# Reading a minibinder interface on a glutamine amidotransferase domain

A tryptophan in a loop marks this site on a bacterial glutamine amidotransferase domain-containing protein. The site also takes in other loops and a helical surface, and its designed partner is an 84-residue minibinder.

Target sequence: MNVLIIKNIASEGPGTIEGHLQAEQIPYSIVDLSREEPVQDLNSFSHMVVMGGPMAVYEMHLHPWLREEARLIELAIKSSKHVLGICLGAQMIAHVLGAKVYAGGKKEIGWYDVHLTAEGMKDQVMSTLSVNGSSRAEVFQWHGDTFDLPAGAVLLASSDLFPNQAFRYSDRVYALQFHIEVTPAIVLDWLKDEKTVDLNTVQSSSSRIYDRYRQRASNFYRRFFFSRA

Starting binder: SPKIADQPGATDEERAEHEILIRANEIVSGIVEEIDRALALRGLGREQQDPFERRRTWEALMDVVAGRRLREYEAEERRLGRIP

Predicted structure:
Amino acid sequence: MNVLIIKNIASEGPGTIEGHLQAEQIPYSIVDLSREEPVQDLNSFSHMVVMGGPMAVYEMHLHPWLREEARLIELAIKSSKHVLGICLGAQMIAHVLGAKVYAGGKKEIGWYDVHLTAEGMKDQVMSTLSVNGSSRAEVFQWHGDTFDLPAGAVLLASSDLFPNQAFRYSDRVYALQFHIEVTPAIVLDWLKDEKTVDLNTVQSSSSRIYDRYRQRASNFYRRFFFSRA
Amino acid sequence: SPKIADQPGATDEERAEHEILIRANEIVSGIVEEIDRALALRGLGREQQDPFERRRTWEALMDVVAGRRLREYEAEERRLGRIP
């Protein structure tokens, strides 16, 4: 098992994903495509993780490295690699699979409920994010863009504001609009200047939620990065 | 994350650049609509298509359409004396 992590900006790194890979002694490489760092020997990776960022897919002409990212995602999918996309990474997977990515006209910033679909509840990877075995899953959101569900994809989660929150394509490709990789320190750093939310409320919610959220994310990683050693 | 210009830590220069892009928001919307029409004409609508071919065609069309529309925007800005 060897994991390629693709970043789109320095400030949106792998978070608790990296902690999991280190704890499980899984080899990984981090590449920041916005700095034009090369990806060497894509065939040597079994898993790809694509992180978030503040770029818009529909403004890709302003962010030319996203064309290379799209090419790499296509190659990984066609080579039957395991692929996880988070936020912009999820939108990039949707884009590679031929779906439209667009401005949603509203934002989700902070702790929100997503609702697992019947297929999400059955999915061995996605169902780990369930709270107390229910379809409700409280998650950290930081986005305004959204996507249509790609043809052939299975919808795994929705929110009240955005019907497409997570999907699976084949048994190996997962796209999550929300952030499972965050820590309280990351949330604080990302939102310290955010004027549309009360930072004290977000920190209070994080204090209540995070111990369980970390465990739910860890369980997701165990299933997604399943070792056959 | 939300776009950089939409984030509260954006500098005055970043906001000014975003305001130029907002004034060109009709250009961005026009780009997307033109691409959607071109994909439909090629049989690459959202149904009954090879998703990877649709995506590669979308990106190629973005290069052509965005380049043309941005040149049109810059020519108008020069005509109005807003850039050299």

All structures and binding effects here are predictions from modelled interfaces, not measurements. Each mutant is compared with its parent, the best design so far.

## p.Lys3Arg

Which way, if any, does p.Lys3Arg move binding? Predicted binding stays about level.

In the binder's N-terminal loop, Lys3 hydrogen-bonds to target Tyr58 and forms a salt bridge with target Glu59. Arginine keeps the bridge and trades the hydrogen bond for contact with target Ala56, apparently an even exchange. The parent stays.

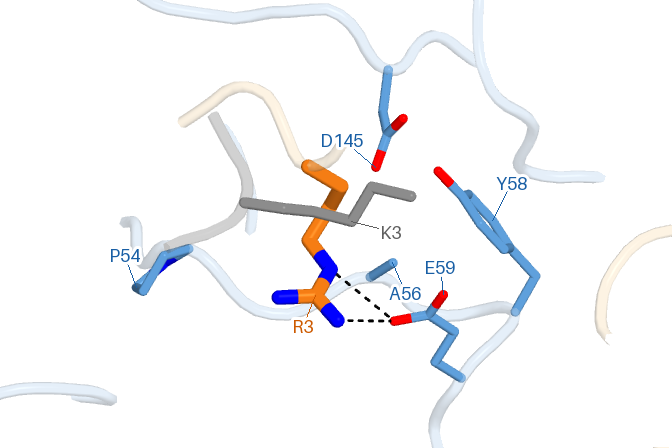
The p.Lys3Arg change, with the old side chain gray, the new one orange, and target residues including Ala56, Tyr58 and Glu59 blue. Throughout, dashed lines are the polar contacts of just the one model drawn; a bond that most other predictions lack is treated as absent in the text.

## p.Glu59Ile

Does p.Glu59Ile damage binding? It does; predicted binding suffers greatly.

Binder Glu59, in helix 2, rests against target Met60 and hydrogen-bonds to target His95. Isoleucine's side chain cannot make that bond, a plausible cause, although the mutant yields no reliable structure to inspect. The change is dropped.

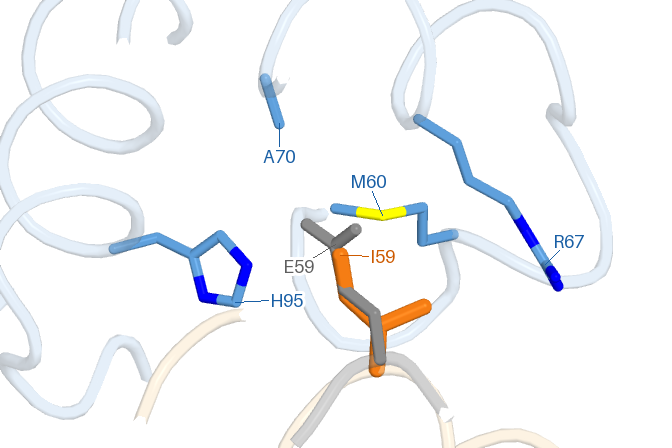
The p.Glu59Ile change beside target Met60, Arg67, Ala70 and His95.

## p.Lys3Phe/p.Pro51Glu

Does p.Lys3Phe/p.Pro51Glu make the binder stick better? No, modelled binding is far worse.

Phenylalanine cannot reproduce the polar contacts of binder Lys3, and glutamate puts a charge where binder Pro51, in helix 2, meets hydrophobic target Leu97. Either could matter, but the changes come together and the mutant's placement is uncertain. Neither is kept.

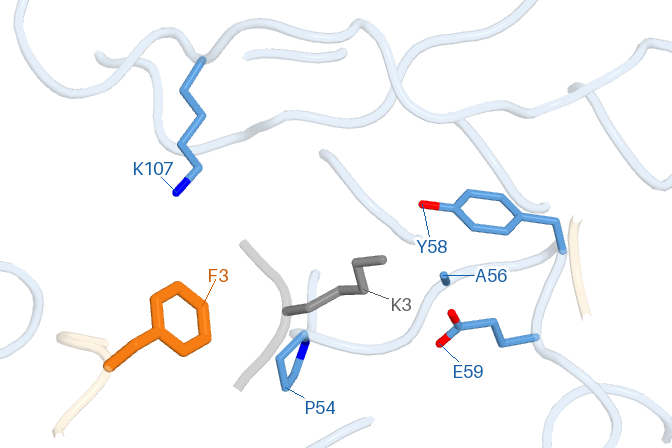
The p.Lys3Phe change, overlaid on the parent's pose, near target Ala56, Tyr58 and Glu59.

## p.Lys3Val

Does p.Lys3Val improve affinity? No, predicted affinity is roughly steady.

Valine gives up lysine's bonds to target Tyr58 and Glu59 and only grazes target Lys107. Binder Ser1 and Ile4 also lose contacts, while binder Val28 gains one with target Glu59. A positive charge at position 3 seems dispensable in this parent, which is retained.

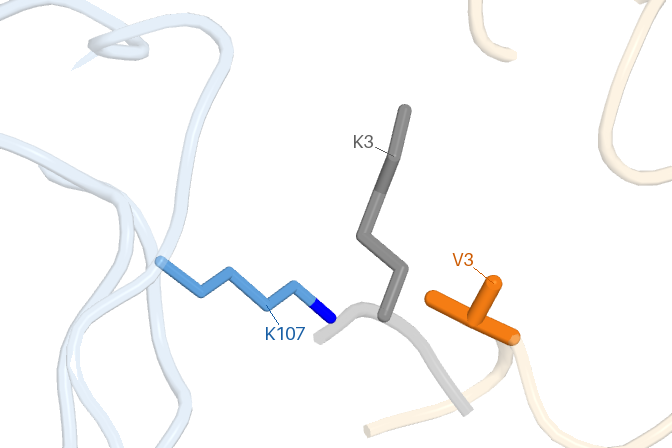
The p.Lys3Val change near target Lys107, with the parent overlaid on the new pose.

## p.Gln7Arg/p.Leu21Met

Is p.Gln7Arg/p.Leu21Met beneficial, detrimental or neutral? It is predicted to be strongly beneficial.

In helix 1, binder Leu21 only brushes target Leu62, whereas the flexible methionine settles against target Glu59. Binder loop position 7 stays marginal as either glutamine or arginine. Nearby, binder Lys3 leaves target Tyr58 and Glu59 for a salt bridge with target Asp145, and binder Asp6 reaches target Lys107.

The gain may reflect the new packing, the rearranged loop contacts or both, so neither change earns sole credit. This mutant becomes the parent.

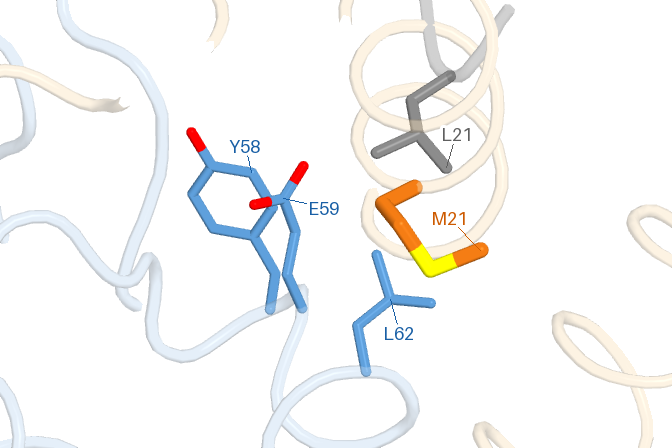
The p.Leu21Met change near target Tyr58, Glu59 and Leu62, with the old binder overlaid on the new pose.

## p.Phe52Lys

Does p.Phe52Lys damage the interface? Yes, binding is expected to suffer severely.

Binder Phe52, in helix 2, nestles among target Glu74, Lys78, Val96 and Leu97. Lysine probably covers this patch poorly and brings positive charge near target Lys78, though no dependable model of the mutant complex emerges. Phenylalanine stays.

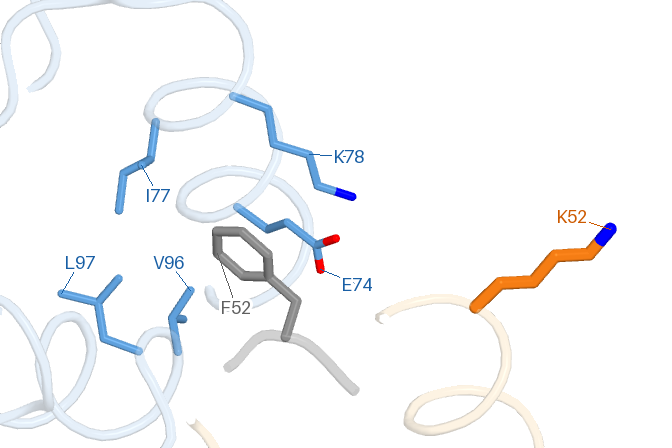
The p.Phe52Lys change, overlaid on the parent's pose, among target Glu74, Lys78, Val96 and Leu97.

## p.Met62Trp

In which direction, if any, does p.Met62Trp move binding? Downward: computed binding deteriorates sharply.

Binder Met62, in helix 2, lightly touches target Tyr58, while tryptophan lies against both Tyr58 and His61 of the target. However, binder Ser1 loses a hydrogen bond to target Gly53, and binder Lys3 loses packing with target Ala56 and Asp145. The bulky ring may gain local contact at the loop's expense. It is not kept.

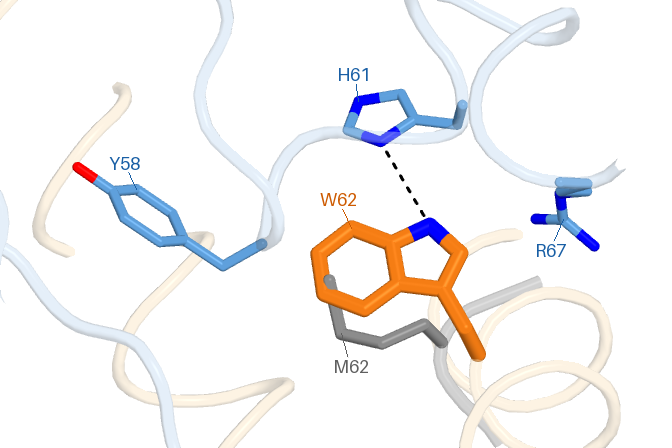
The p.Met62Trp change beside target Tyr58, His61 and Arg67.

## p.Phe52Val

Does p.Phe52Val harm binding? It does; predicted binding falls steeply.

Valine is hydrophobic but probably too short to span the target patch from Glu74 to Leu97, and the mutant cannot be placed with confidence. Together with the lysine result, this suggests a need for a large nonpolar side chain. The parent stands.

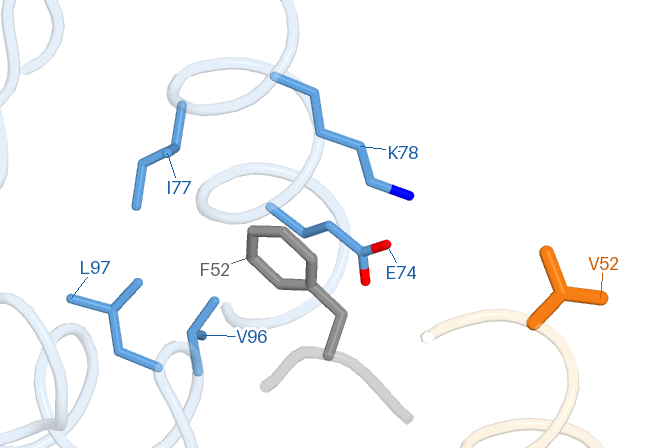
The p.Phe52Val change, overlaid on the parent's pose, among target Glu74, Lys78, Val96 and Leu97.

## p.Pro2Ile

Does p.Pro2Ile help the binder stick? No, it makes predicted binding much worse.

Binder Pro2 leans on target Trp142. Isoleucine additionally reaches target Lys107, Ile109 and His143, but binder Lys3 loses its hold on target Ala56 and Asp145, salt bridge included. Proline's rigidity may help position its neighbour, and proline is retained.

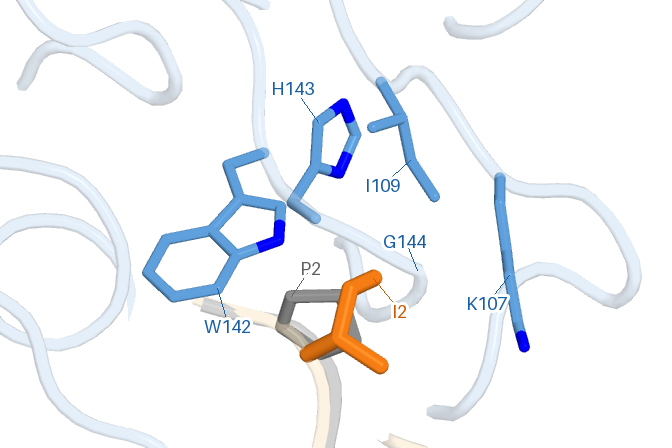
The p.Pro2Ile change beside target Lys107, Ile109, Trp142 and His143.

## p.Trp58Arg

Which describes p.Trp58Arg: better, worse or steady affinity? Predicted affinity improves.

Binder Trp58, in helix 2, contacts target Tyr58, Met60 and His95. Arginine instead lies along target Lys100, while binder Met21 gains target Tyr58 and binder Arg54 gains packing with target Gly98. Contact between like charges hardly explains the improvement; removing the bulky ring may let other residues settle closer. This mutant becomes the parent.

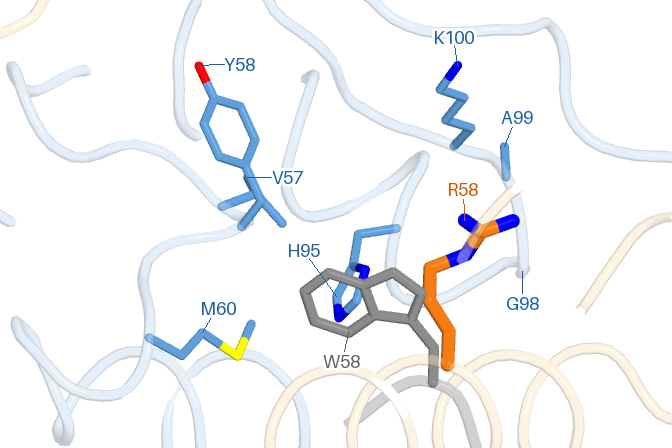
The p.Trp58Arg change near target Tyr58, Met60, His95 and Lys100.

## p.Ile22Phe

Is p.Ile22Phe beneficial, detrimental or neutral? It is about neutral in the predictions.

Binder Ile22, in helix 1, touches target Tyr58 and Ala103. Phenylalanine keeps only the alanine contact, but binder Met21 and Leu70 pick up target Leu62, perhaps compensating. The parent is unchanged.

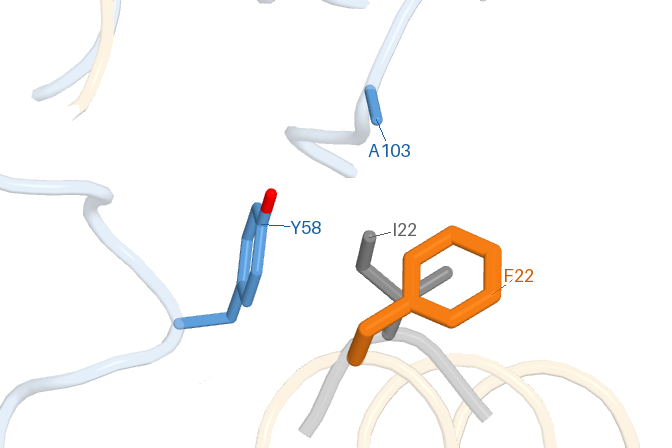
The p.Ile22Phe change beside target Tyr58 and Ala103.

## p.Met21Leu/p.Arg54Thr

Does p.Met21Leu/p.Arg54Thr damage the interface? Yes, modelled binding suffers heavily.

Binder Met21 contacts target Tyr58, Glu59 and His61, whereas leucine finds no lasting partner. In helix 2, binder Thr54 still touches target Gly98 but lacks arginine's hydrogen bond to its backbone. The binder's loop also loses target Asp145 and Lys107. This fits a role for methionine without isolating it, and both changes are dropped.

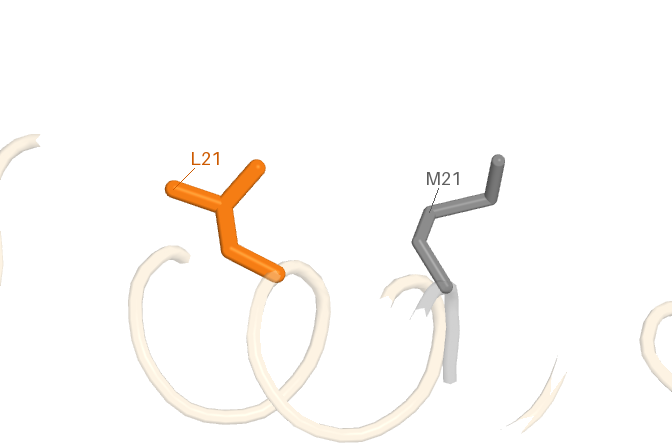
The p.Met21Leu change, with the parent overlaid on the new pose and no target residue near enough to draw.

## p.Arg46Lys

Does p.Arg46Lys move binding up or down? Neither; predicted binding is essentially unchanged.

Binder Arg46, in a loop, rests on target Ala151, which lysine only skims. With the charge preserved, the lighter contact seems to cost little. Arginine stays.

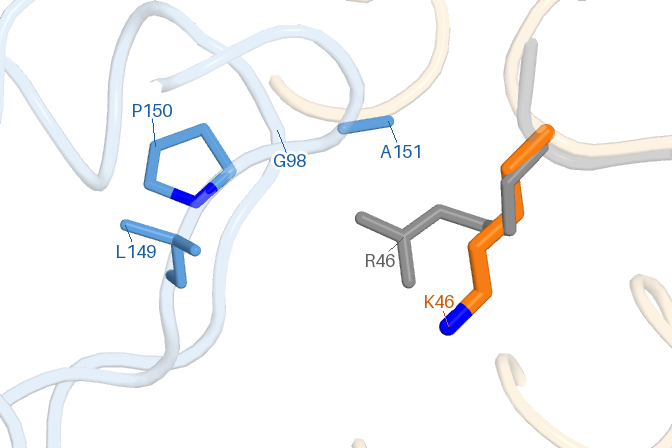
The p.Arg46Lys change near target Leu149, Pro150 and Ala151.

## p.Glu26Trp/p.Glu59Lys

Does p.Glu26Trp/p.Glu59Lys impair binding? It does; computed binding is far poorer.

Tryptophan cannot keep the salt bridge from binder Glu26, in helix 1, to target Lys100. Lysine reverses the charge where binder Glu59 meets target Met60 and His95. The mutant has no trustworthy pose and the effects cannot be separated, although the earlier isoleucine result also points to position 59. Both glutamates stay.

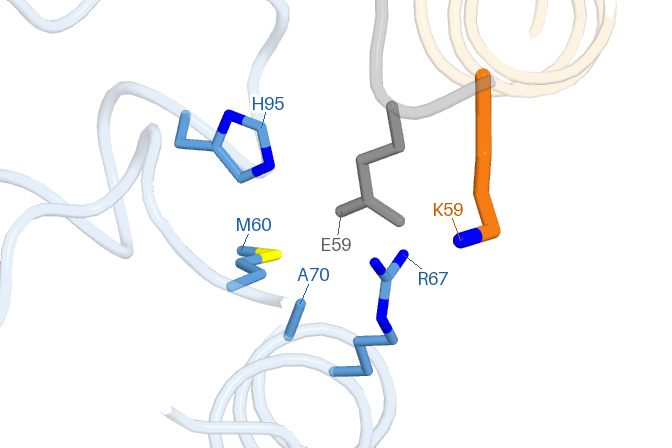
The p.Glu59Lys change, overlaid on the parent's pose, near target Met60, Arg67 and His95.

## p.Glu17Ser/p.Ser29Pro

Does p.Glu17Ser/p.Ser29Pro make the binder hold on better? No, predicted binding is much worse.

Binder Glu17 grazes target Glu59, and binder Ser29 touches target Lys100; neither replacement keeps a stable contact. The binder shifts, and its Lys3 and Asp6 lose target Asp145 and Lys107, respectively. Proline may distort helix 1, but it is not tested alone. The parent remains.

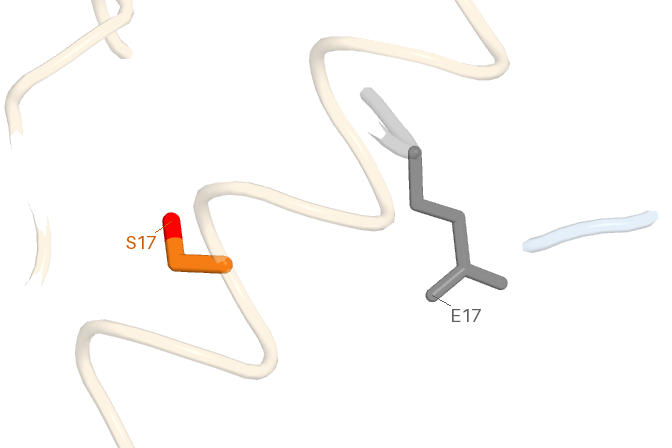
The p.Glu17Ser change, with the parent overlaid on the new pose and no target residue within drawing range.

## p.Arg58Leu

Does p.Arg58Leu improve affinity? No, expected affinity is about the same.

Leucine touches target Gly98 instead of Lys100. Binder Glu26 loses its salt bridge to target Lys100, while binder Asp6 and Glu59 gain bridges to target Lys107 and Arg67, respectively. Since leucine roughly matches arginine, the earlier gain here probably comes from removing tryptophan rather than adding charge. Arginine is retained.

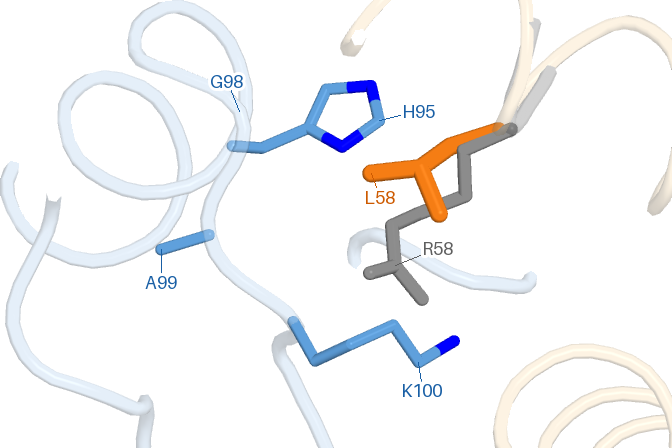
The p.Arg58Leu change near target His95, Gly98 and Lys100.

## The resulting design

The best design carries p.Gln7Arg/p.Leu21Met/p.Trp58Arg and is predicted to bind far better than the start.

Final binder: SPKIADRPGATDEERAEHEIMIRANEIVSGIVEEIDRALALRGLGREQQDPFERRRTREALMDVVAGRRLREYEAEERRLGRIP

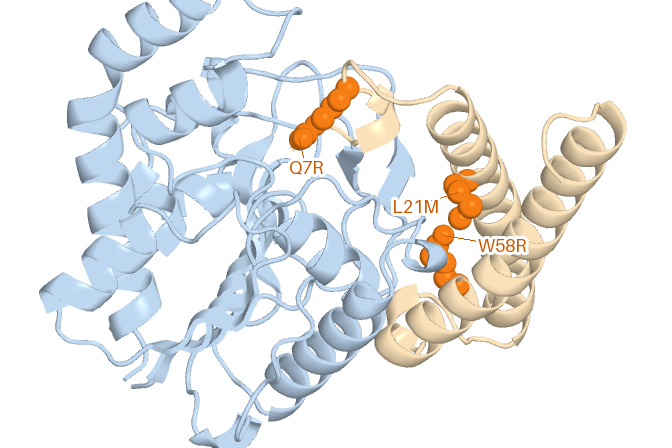
The whole final complex, with the target pale blue, the binder pale orange and side chains that differ from the start as orange spheres.

## What this target wants

In binder helix 2, the predictions favor a large nonpolar ring, Phe52, against target Val96 and Leu97, and a hydrogen-bonding Glu59 beside target His95. Arginine or leucine suits binder position 58. In helix 1, they favor flexible Met21 near target Tyr58 and Glu59, though that evidence comes only from paired changes.

In the binder's N-terminal loop, they favor Pro2 against target Trp142. Binder Lys3 tolerates arginine or valine in the starting design, but its later contact with target Asp145 weakens or vanishes in several much poorer mutants, so it appears worth preserving. Binder positions 22 and 46 accept the similar side chains tried.

The predictions argue against tryptophan at binder positions 58 and 62, against replacing binder Phe52 or Glu59, and tentatively against proline within helix 1. Extra contact at one position can accompany losses elsewhere, so the whole interface needs checking after each change.